Biochemist: This site on a response regulator from Telluribacter puts a cluster of aspartates beside exposed hydrophobic side chains and lysines. How does a binder cover the greasy part while accommodating the charges?

The target sequence is: MINQILYVDDDSTAQSLFNLVNKKAAFAKEVLFATSGQQVLDFYEQLLLKLPAISPLYPELLFIDLVMPIMDGWELLDTWVSKYLPAFPATQVIIISSSINPADRAKVAHYPCVLDFISKPATVPLLNEIRLKVQKS

The starting minibinder, 85 residues long, is: MIEKFAKLSLKQLRTKDEKEKQKLLEEFAKEYLKLSGGSEKKVYEVYEKILKFLKKKPKLTRREEQSIYYFVLAAALIAFEEKNQ

A model of the two together, with the target as the first chain:
């Protein structure tokens, strides 16, 4: 069972659904939710300020919705990779999106930290597939 | 019945209070259980009937329509658990 994940999505109904699916799949012990890319960056900035004196627990997976207002998922990912990935290298990214644009899926190849790209909504089978990929890493 | 599903769906889109959102979800789940017997197989049918009933009044964004779909699916998951009690 994964210890902690962070899921960013500005749709609170999608978050509620993910929480139910997570419990049904017994996927993660703890799911943290953010409603904006800035909240994710603020979360990781607080963790960064504790280093090197404290080695904090941090999310094993970061789920990013691509389509969000103000800061979309790609903008968030670019900033996170630049500022926080070096300090928190065990976090792997899952892109979760309702996008049907093939360019979005192709763009994943540019980000080695992205473990998977899945379609919304998350399902128990999709989370089980992700669990297997995490175990192989 | 579809009218009630449509009203709950519209209300949840505009509700920012998470306690009220949960109350709306539980109310929808009770009605969904009566219709479906707790089966997730009717989720898409209910979703489509809601959109058809609304006839684009109000006109919903793609994201709002997706949120309604997630709401119906979440309600179906709750209804399945209630069936097994």
């Amino acid at each position: 069972m994964i210890n902690q994940i962070l899921y960013v999505d500005d749709d609170s109904t999608a978050q509620s659904l993910f929480n139910l699916v997570n419990k049904k799949a017994a996927f993660a012990k703890e799911v943290l939710f953010a409603t904006s890319g800035q909240q994710v960056l603020d979360f990781y900035e607080q963790l960064l300020l504790k280093l090197p004196a404290i080695s904090p627990l941090y999310p094993e997976l970061l789920f990013i919705d691509l389509v969000m207002p103000i800061m979309d998922g790609w903008e968030l990912l670019d900033t996170w990779v630049s500022k926080y990935l070096p300090a928190f290298p065990a976090t792997q990214v899952i892109i979760i999106s309702s996008s049907i644009n093939p360019a979005d899926r192709a763009k994943v190849a540019h980000y080695p930290c992205v473990l998977d790209f899945i379609s919304k909504p998350a399902t128990v089978p999709l989370l089980n597939e992700i669990r297997l990929k995490v175990q192989k890493s | 019945m579809i009218e009630k599903f449509a009203k709950l769906s519209l209300k949840q889109l505009r509700t920012k209070d998470e306690k009220e959102k949960q109350k709306l979800l539980e109310e929808f789940a009770k009605e969904y259980l009566k219709l479906s017997g707790g089966s997730e197989k009717k989720v898409y049918e209910v979703y489509e009937k809601i959109l058809k009933f609304l006839k684009k009044k109000p006109k919903l964004t793609r994201r709002e329509e997706q949120s309604i779909y997630y709401f119906v699916l979440a309600a179906a998951l709750i209804a399945f658990e209630e069936k097994n009690q």

Structural biologist: Every structure and outcome here comes from computation, with nothing measured at the bench. In the starting model, the binder's fourth helix lies along target L17 and L20 and reaches the acidic loop carrying D10 and D11. Its first two helices touch target S12 and T13. Each candidate is compared with the baseline, the best design up to that point.

Biochemist: What does K21→T + R63→K do in the binder?

Structural biologist: The predicted effect is positive, and the pair enters the baseline. Binder T21 keeps the hydrogen bond to target S12, though binder E18 loses its own. Like the arginine, K63 pairs with target D10 and bonds to the V67 backbone, but it adds a salt bridge to D65. That may be the gain, although the two substitutions are not separated.

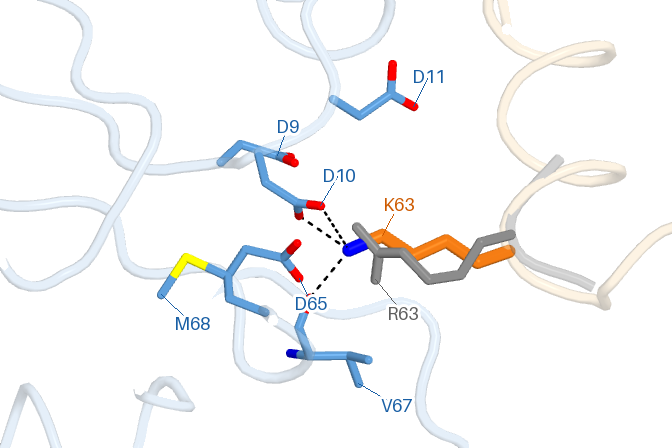
Binder R63→K near target D9, D10, D65 and V67, with the old side chain gray, the new one orange and target residues blue. In every panel, a dashed line is a polar contact in that particular model; the description keeps to bonds found in a majority of the models.

Biochemist: And Q12→Y + K63→L?

Structural biologist: Strongly negative in the prediction. Binder Q12 hydrogen-bonds to target T13 and K63 pairs with the aspartates, whereas this candidate has no reliable placement. Leucine cannot form those salt bridges, but the tyrosine may share the blame.

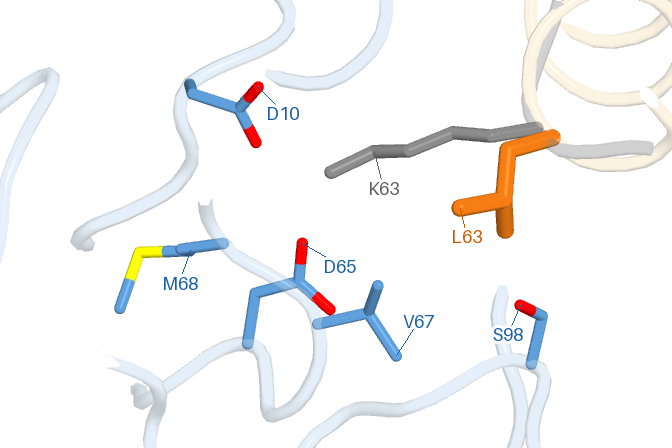
Binder K63→L, laid onto the earlier design's pose, near target D10, D65 and V67.

Biochemist: How does L73→Y fare?

Structural biologist: Its predicted effect is neutral, so leucine stays. Both side chains rest against target L17 and P121, and the larger ring appears to add nothing useful.

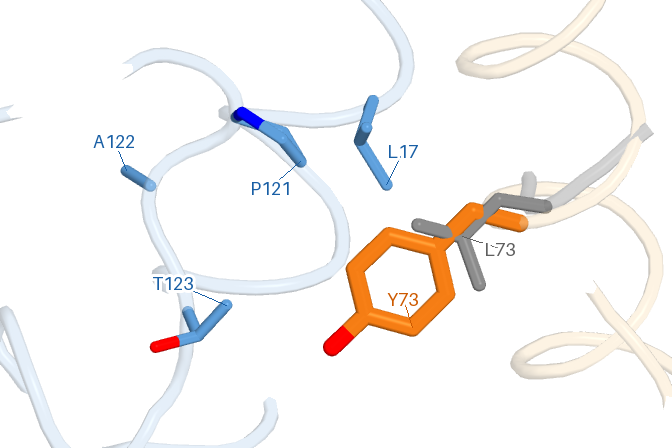
Binder L73→Y beside target L17, P121 and A122.

Biochemist: What about a different aromatic ring, Y70→W?

Structural biologist: That has a negative predicted effect. The baseline's tyrosine lies against target A14, L17, K120 and P121. With tryptophan the binding arrangement is uncertain, so crowding by the larger ring is only a guess.

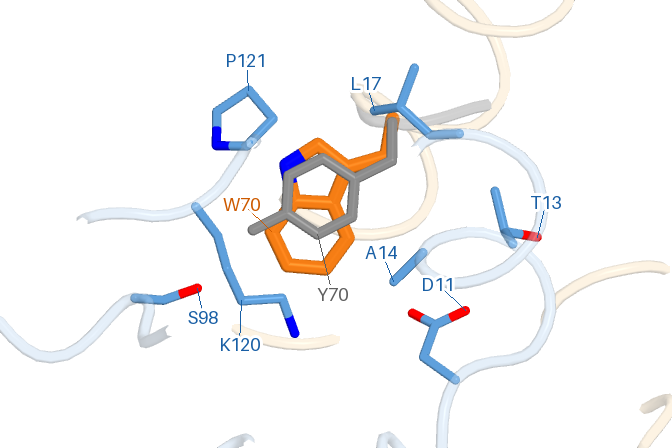
Binder Y70→W among target A14, L17, K120 and P121.

Biochemist: What happens with F80→E?

Structural biologist: The predicted effect is strongly positive, and E80 is carried forward. Phenylalanine at this end of the fourth helix has no consistent partner, while glutamate forms a salt bridge with target K24. The likely benefit is that an idle hydrophobic group becomes a complementary charge.

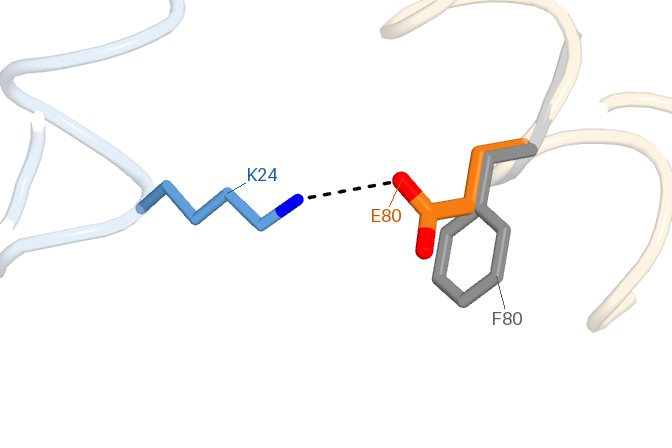
Binder F80→E beside target K24.

Biochemist: And K63→I + A74→Y?

Structural biologist: A large negative effect is predicted, and the complex cannot be modelled with confidence. Isoleucine removes the charge that pairs with target D10, while tyrosine puts a ring where binder A74 sits against target L17. Either could be responsible.

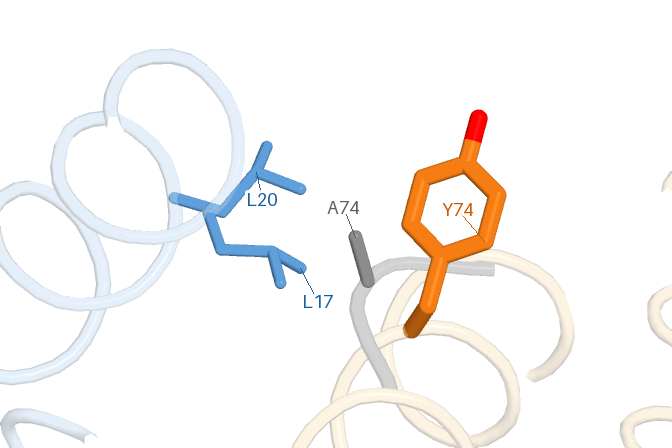
Binder A74→Y near target L17 and L20.

Biochemist: What does Y70→D give?

Structural biologist: A strongly positive predicted effect, which makes this the baseline. Aspartate keeps the contact with target L17, gives up A14, K120 and P121, and sits near the like charge of target D11. Locally that looks unfavorable. Elsewhere, though, binder K63 gains a salt bridge to target D9, and binder T21 and R62 settle against target S12 and S98 respectively, while binder Q66 loses its hydrogen bond to S98. I infer that removing the ring lets the binder seat better overall.

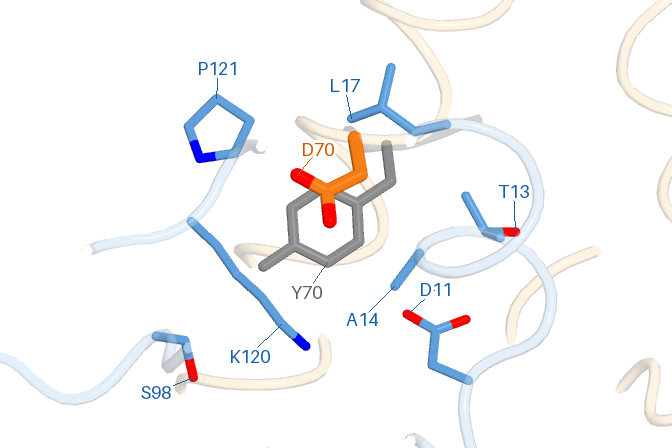
Binder Y70→D among target D11, A14, L17, K120 and P121.

Biochemist: How about S67→H + D70→Y?

Structural biologist: The prediction is strongly negative, with no dependable pose. The candidate replaces the binder serine that hydrogen-bonds to target D11 and restores the ring at position 70. Tyrosine has already fared worse than aspartate there, so histidine's share is unclear.

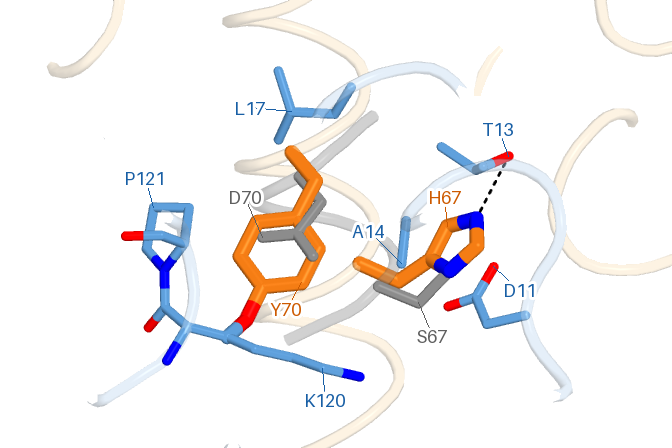
Binder S67→H + D70→Y near target D11, T13, L17 and K120.

Biochemist: And D70→F alone?

Structural biologist: Its predicted effect is also strongly negative. Phenylalanine recovers the tyrosine's contacts with target A14, K120 and P121, yet binder K63 loses target D9 and V67, and binder R62 loses target S98. This supports the idea that a ring here gains local packing at the expense of contacts farther along the helix.

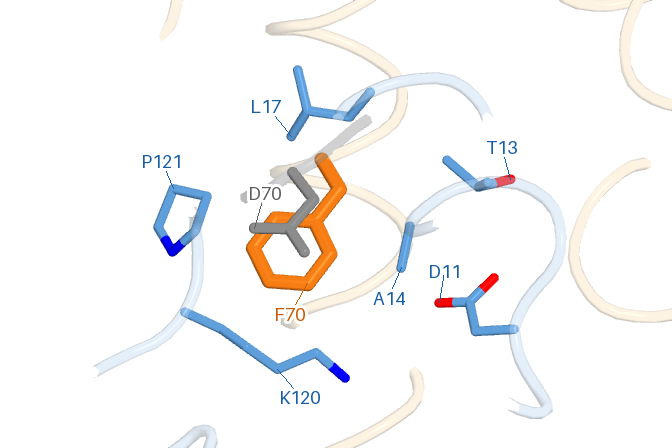
Binder D70→F among target A14, L17, K120 and P121.

Biochemist: What comes of F71→S?

Structural biologist: The effect is predicted to be negative. Phenylalanine covers target T13, which serine only grazes. A backbone hydrogen bond appears between binder T15 and target S12, but apparently does not make up for the lost packing.

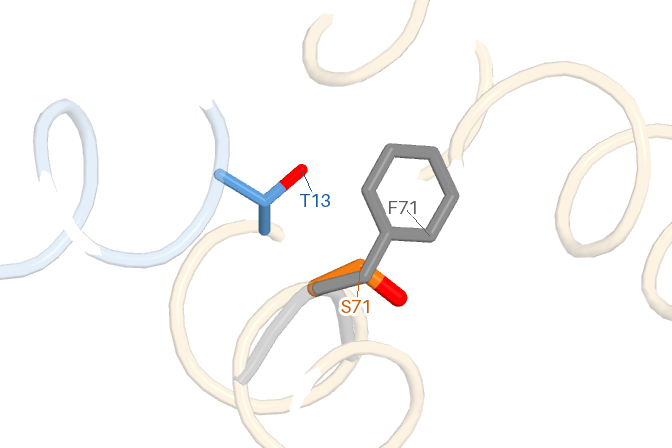
Binder F71→S beside target T13.

Biochemist: What about K63→W?

Structural biologist: Strongly negative, by the prediction. In this baseline the lysine bridges target D9, D10 and D65 and both touches V67 and bonds to its backbone, despite the nearby positive charge of target K120. Tryptophan merely brushes target S98, and binder R62 loses its contact there. A bulky neutral ring seems a poor match for clustered carboxylates.

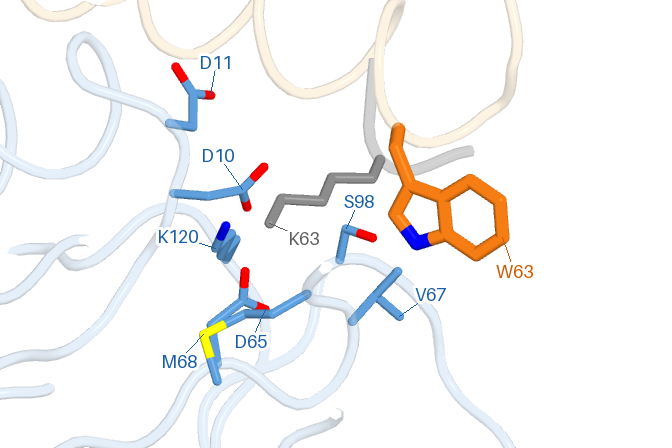
Binder K63→W near target D10, D65, V67 and S98.

Biochemist: How does D70→G compare?

Structural biologist: It has a large negative predicted effect. Glycine scarcely reaches target T13 and L17, and binder R62 shifts from target S98 to S99. So lacking a ring is not enough. Aspartate's contact with L17 may matter, and glycine may also loosen the helix.

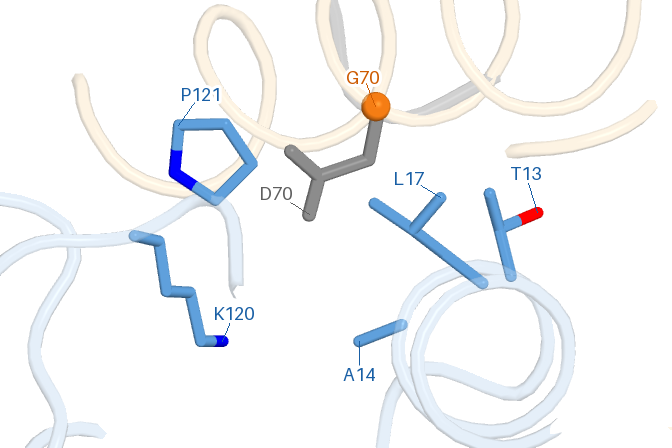
Binder D70→G near target T13, A14 and L17.

Biochemist: And F71→N?

Structural biologist: Here the predicted effect is negative. Asparagine still lies against target T13, so the contacts alone do not explain it. A polar amide may simply be a poorer partner for threonine's methyl group.

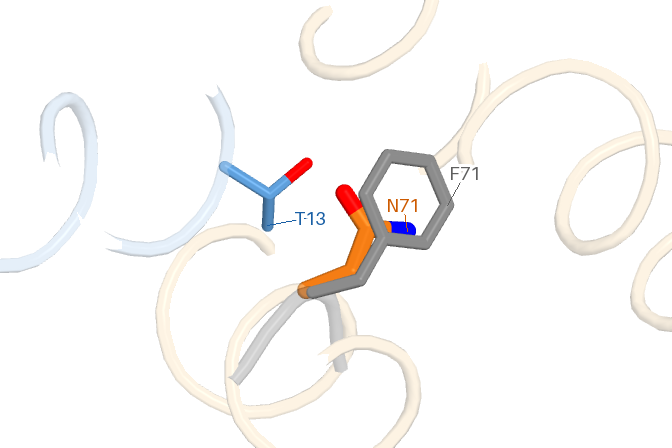
Binder F71→N beside target T13.

Biochemist: What does K63→E + I78→V do?

Structural biologist: The pair is negative in the prediction. Valine preserves isoleucine's contact with target L20. Glutamate still touches target V67 but loses the salt bridges and backbone hydrogen bond, and binder R62 leaves target S98. Charge reversal beside the aspartates is the likelier cause, though valine is not assessed alone.

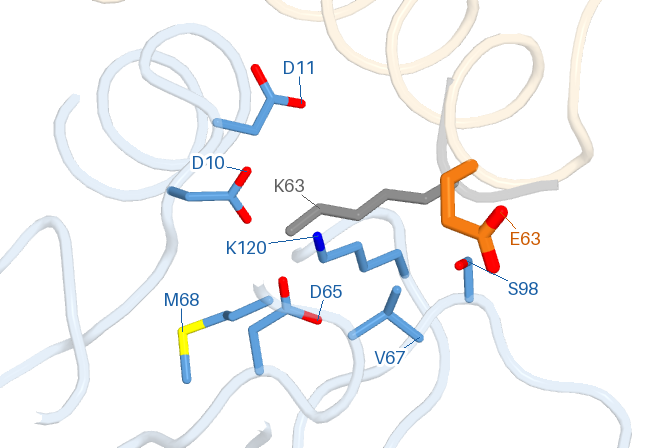
Binder K63→E near target D10, D65, V67 and K120.

Biochemist: What about A74→W?

Structural biologist: The predicted effect is strongly negative. Alanine fits against target L17, whereas tryptophan meets S16 instead. Binder T21 loses its hold on target S12, as does binder R62 on target S98, suggesting that the bulk displaces the binder.

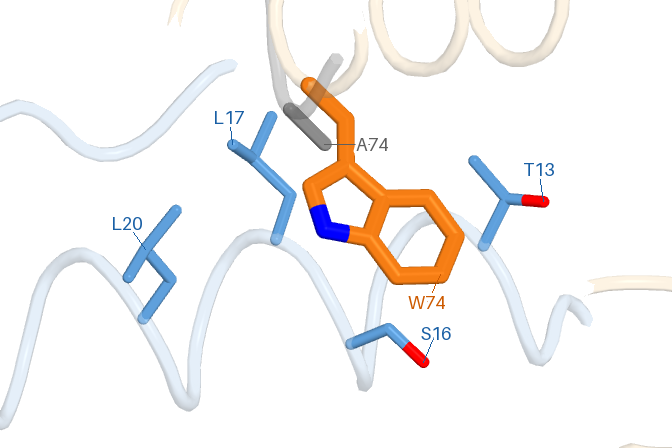
Binder A74→W among target T13, S16, L17 and L20.

Biochemist: And R62→L?

Structural biologist: Essentially no change is predicted, and arginine stays. It rests on target S98, while leucine only skims S98 and S99, and binder T15 gains a backbone hydrogen bond to target S12. The arginine contact therefore looks dispensable, and its loss in other candidates may just signal a shifted binder.

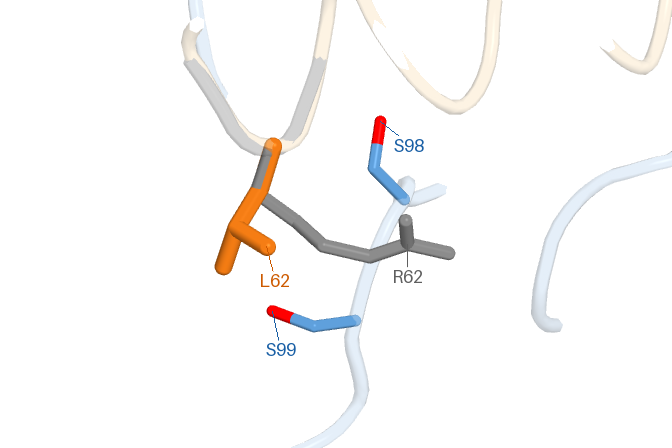
Binder R62→L beside target S98 and S99.

Biochemist: How does F71→I fare?

Structural biologist: The prediction is neutral, leaving the baseline unchanged. Isoleucine covers target T13 as phenylalanine does. New hydrogen bonds link binder Q12 and T15 to target S12, and binder R62 to the target S98 backbone, without a net advantage. A substantial hydrophobic side chain seems sufficient here.

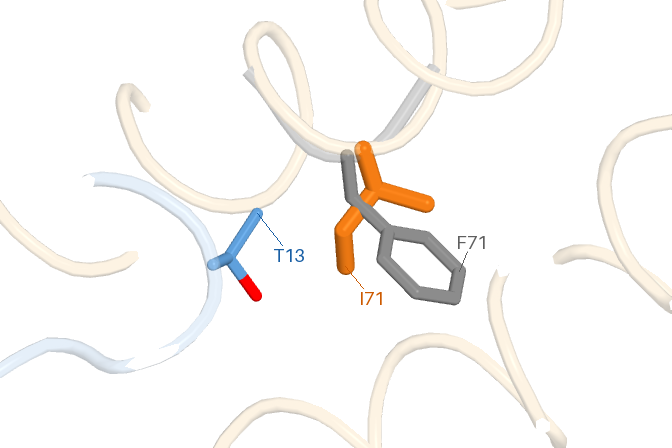
Binder F71→I beside target T13.

Biochemist: Which design comes out best overall?

Structural biologist: The one carrying K21→T + R63→K + Y70→D + F80→E. Against the start, the predicted effect is strongly positive, and its interface is modelled with confidence.

Its sequence is: MIEKFAKLSLKQLRTKDEKETQKLLEEFAKEYLKLSGGSEKKVYEVYEKILKFLKKKPKLTRKEEQSIYDFVLAAALIAEEEKNQ

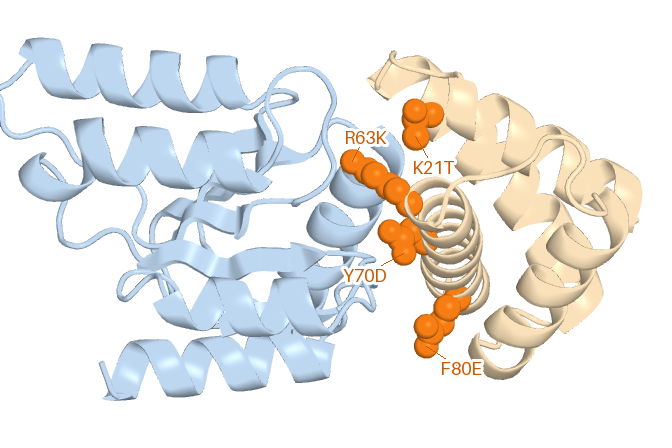
The whole final complex, with the target pale blue, the binder pale orange and side chains that differ from the start as orange spheres.

Biochemist: So what does this target want from a binder?

Structural biologist: The predictions favor a helix with complementary charges flanking a hydrophobic middle. Binder K63 engages target D9, D10 and D65, while binder E80 pairs with target K24. Between them, binder L73, A74, L77 and I78 cover target L17 and L20, and position 71 suits phenylalanine or isoleucine against target T13. Binder Q12, T21 and S67 supply hydrogen bonds, though their individual worth is not isolated. At binder position 70, aspartate is the preferred residue among those compared, even beside target D11, and positions 62 and 73 each tolerate the alternative examined.

The predictions disfavor losing the positive charge at binder position 63, rings or glycine at 70, small polar residues at 71 and bulky aromatics at 74. Extra local packing appears to be a poor trade when it disturbs the rest of the interface.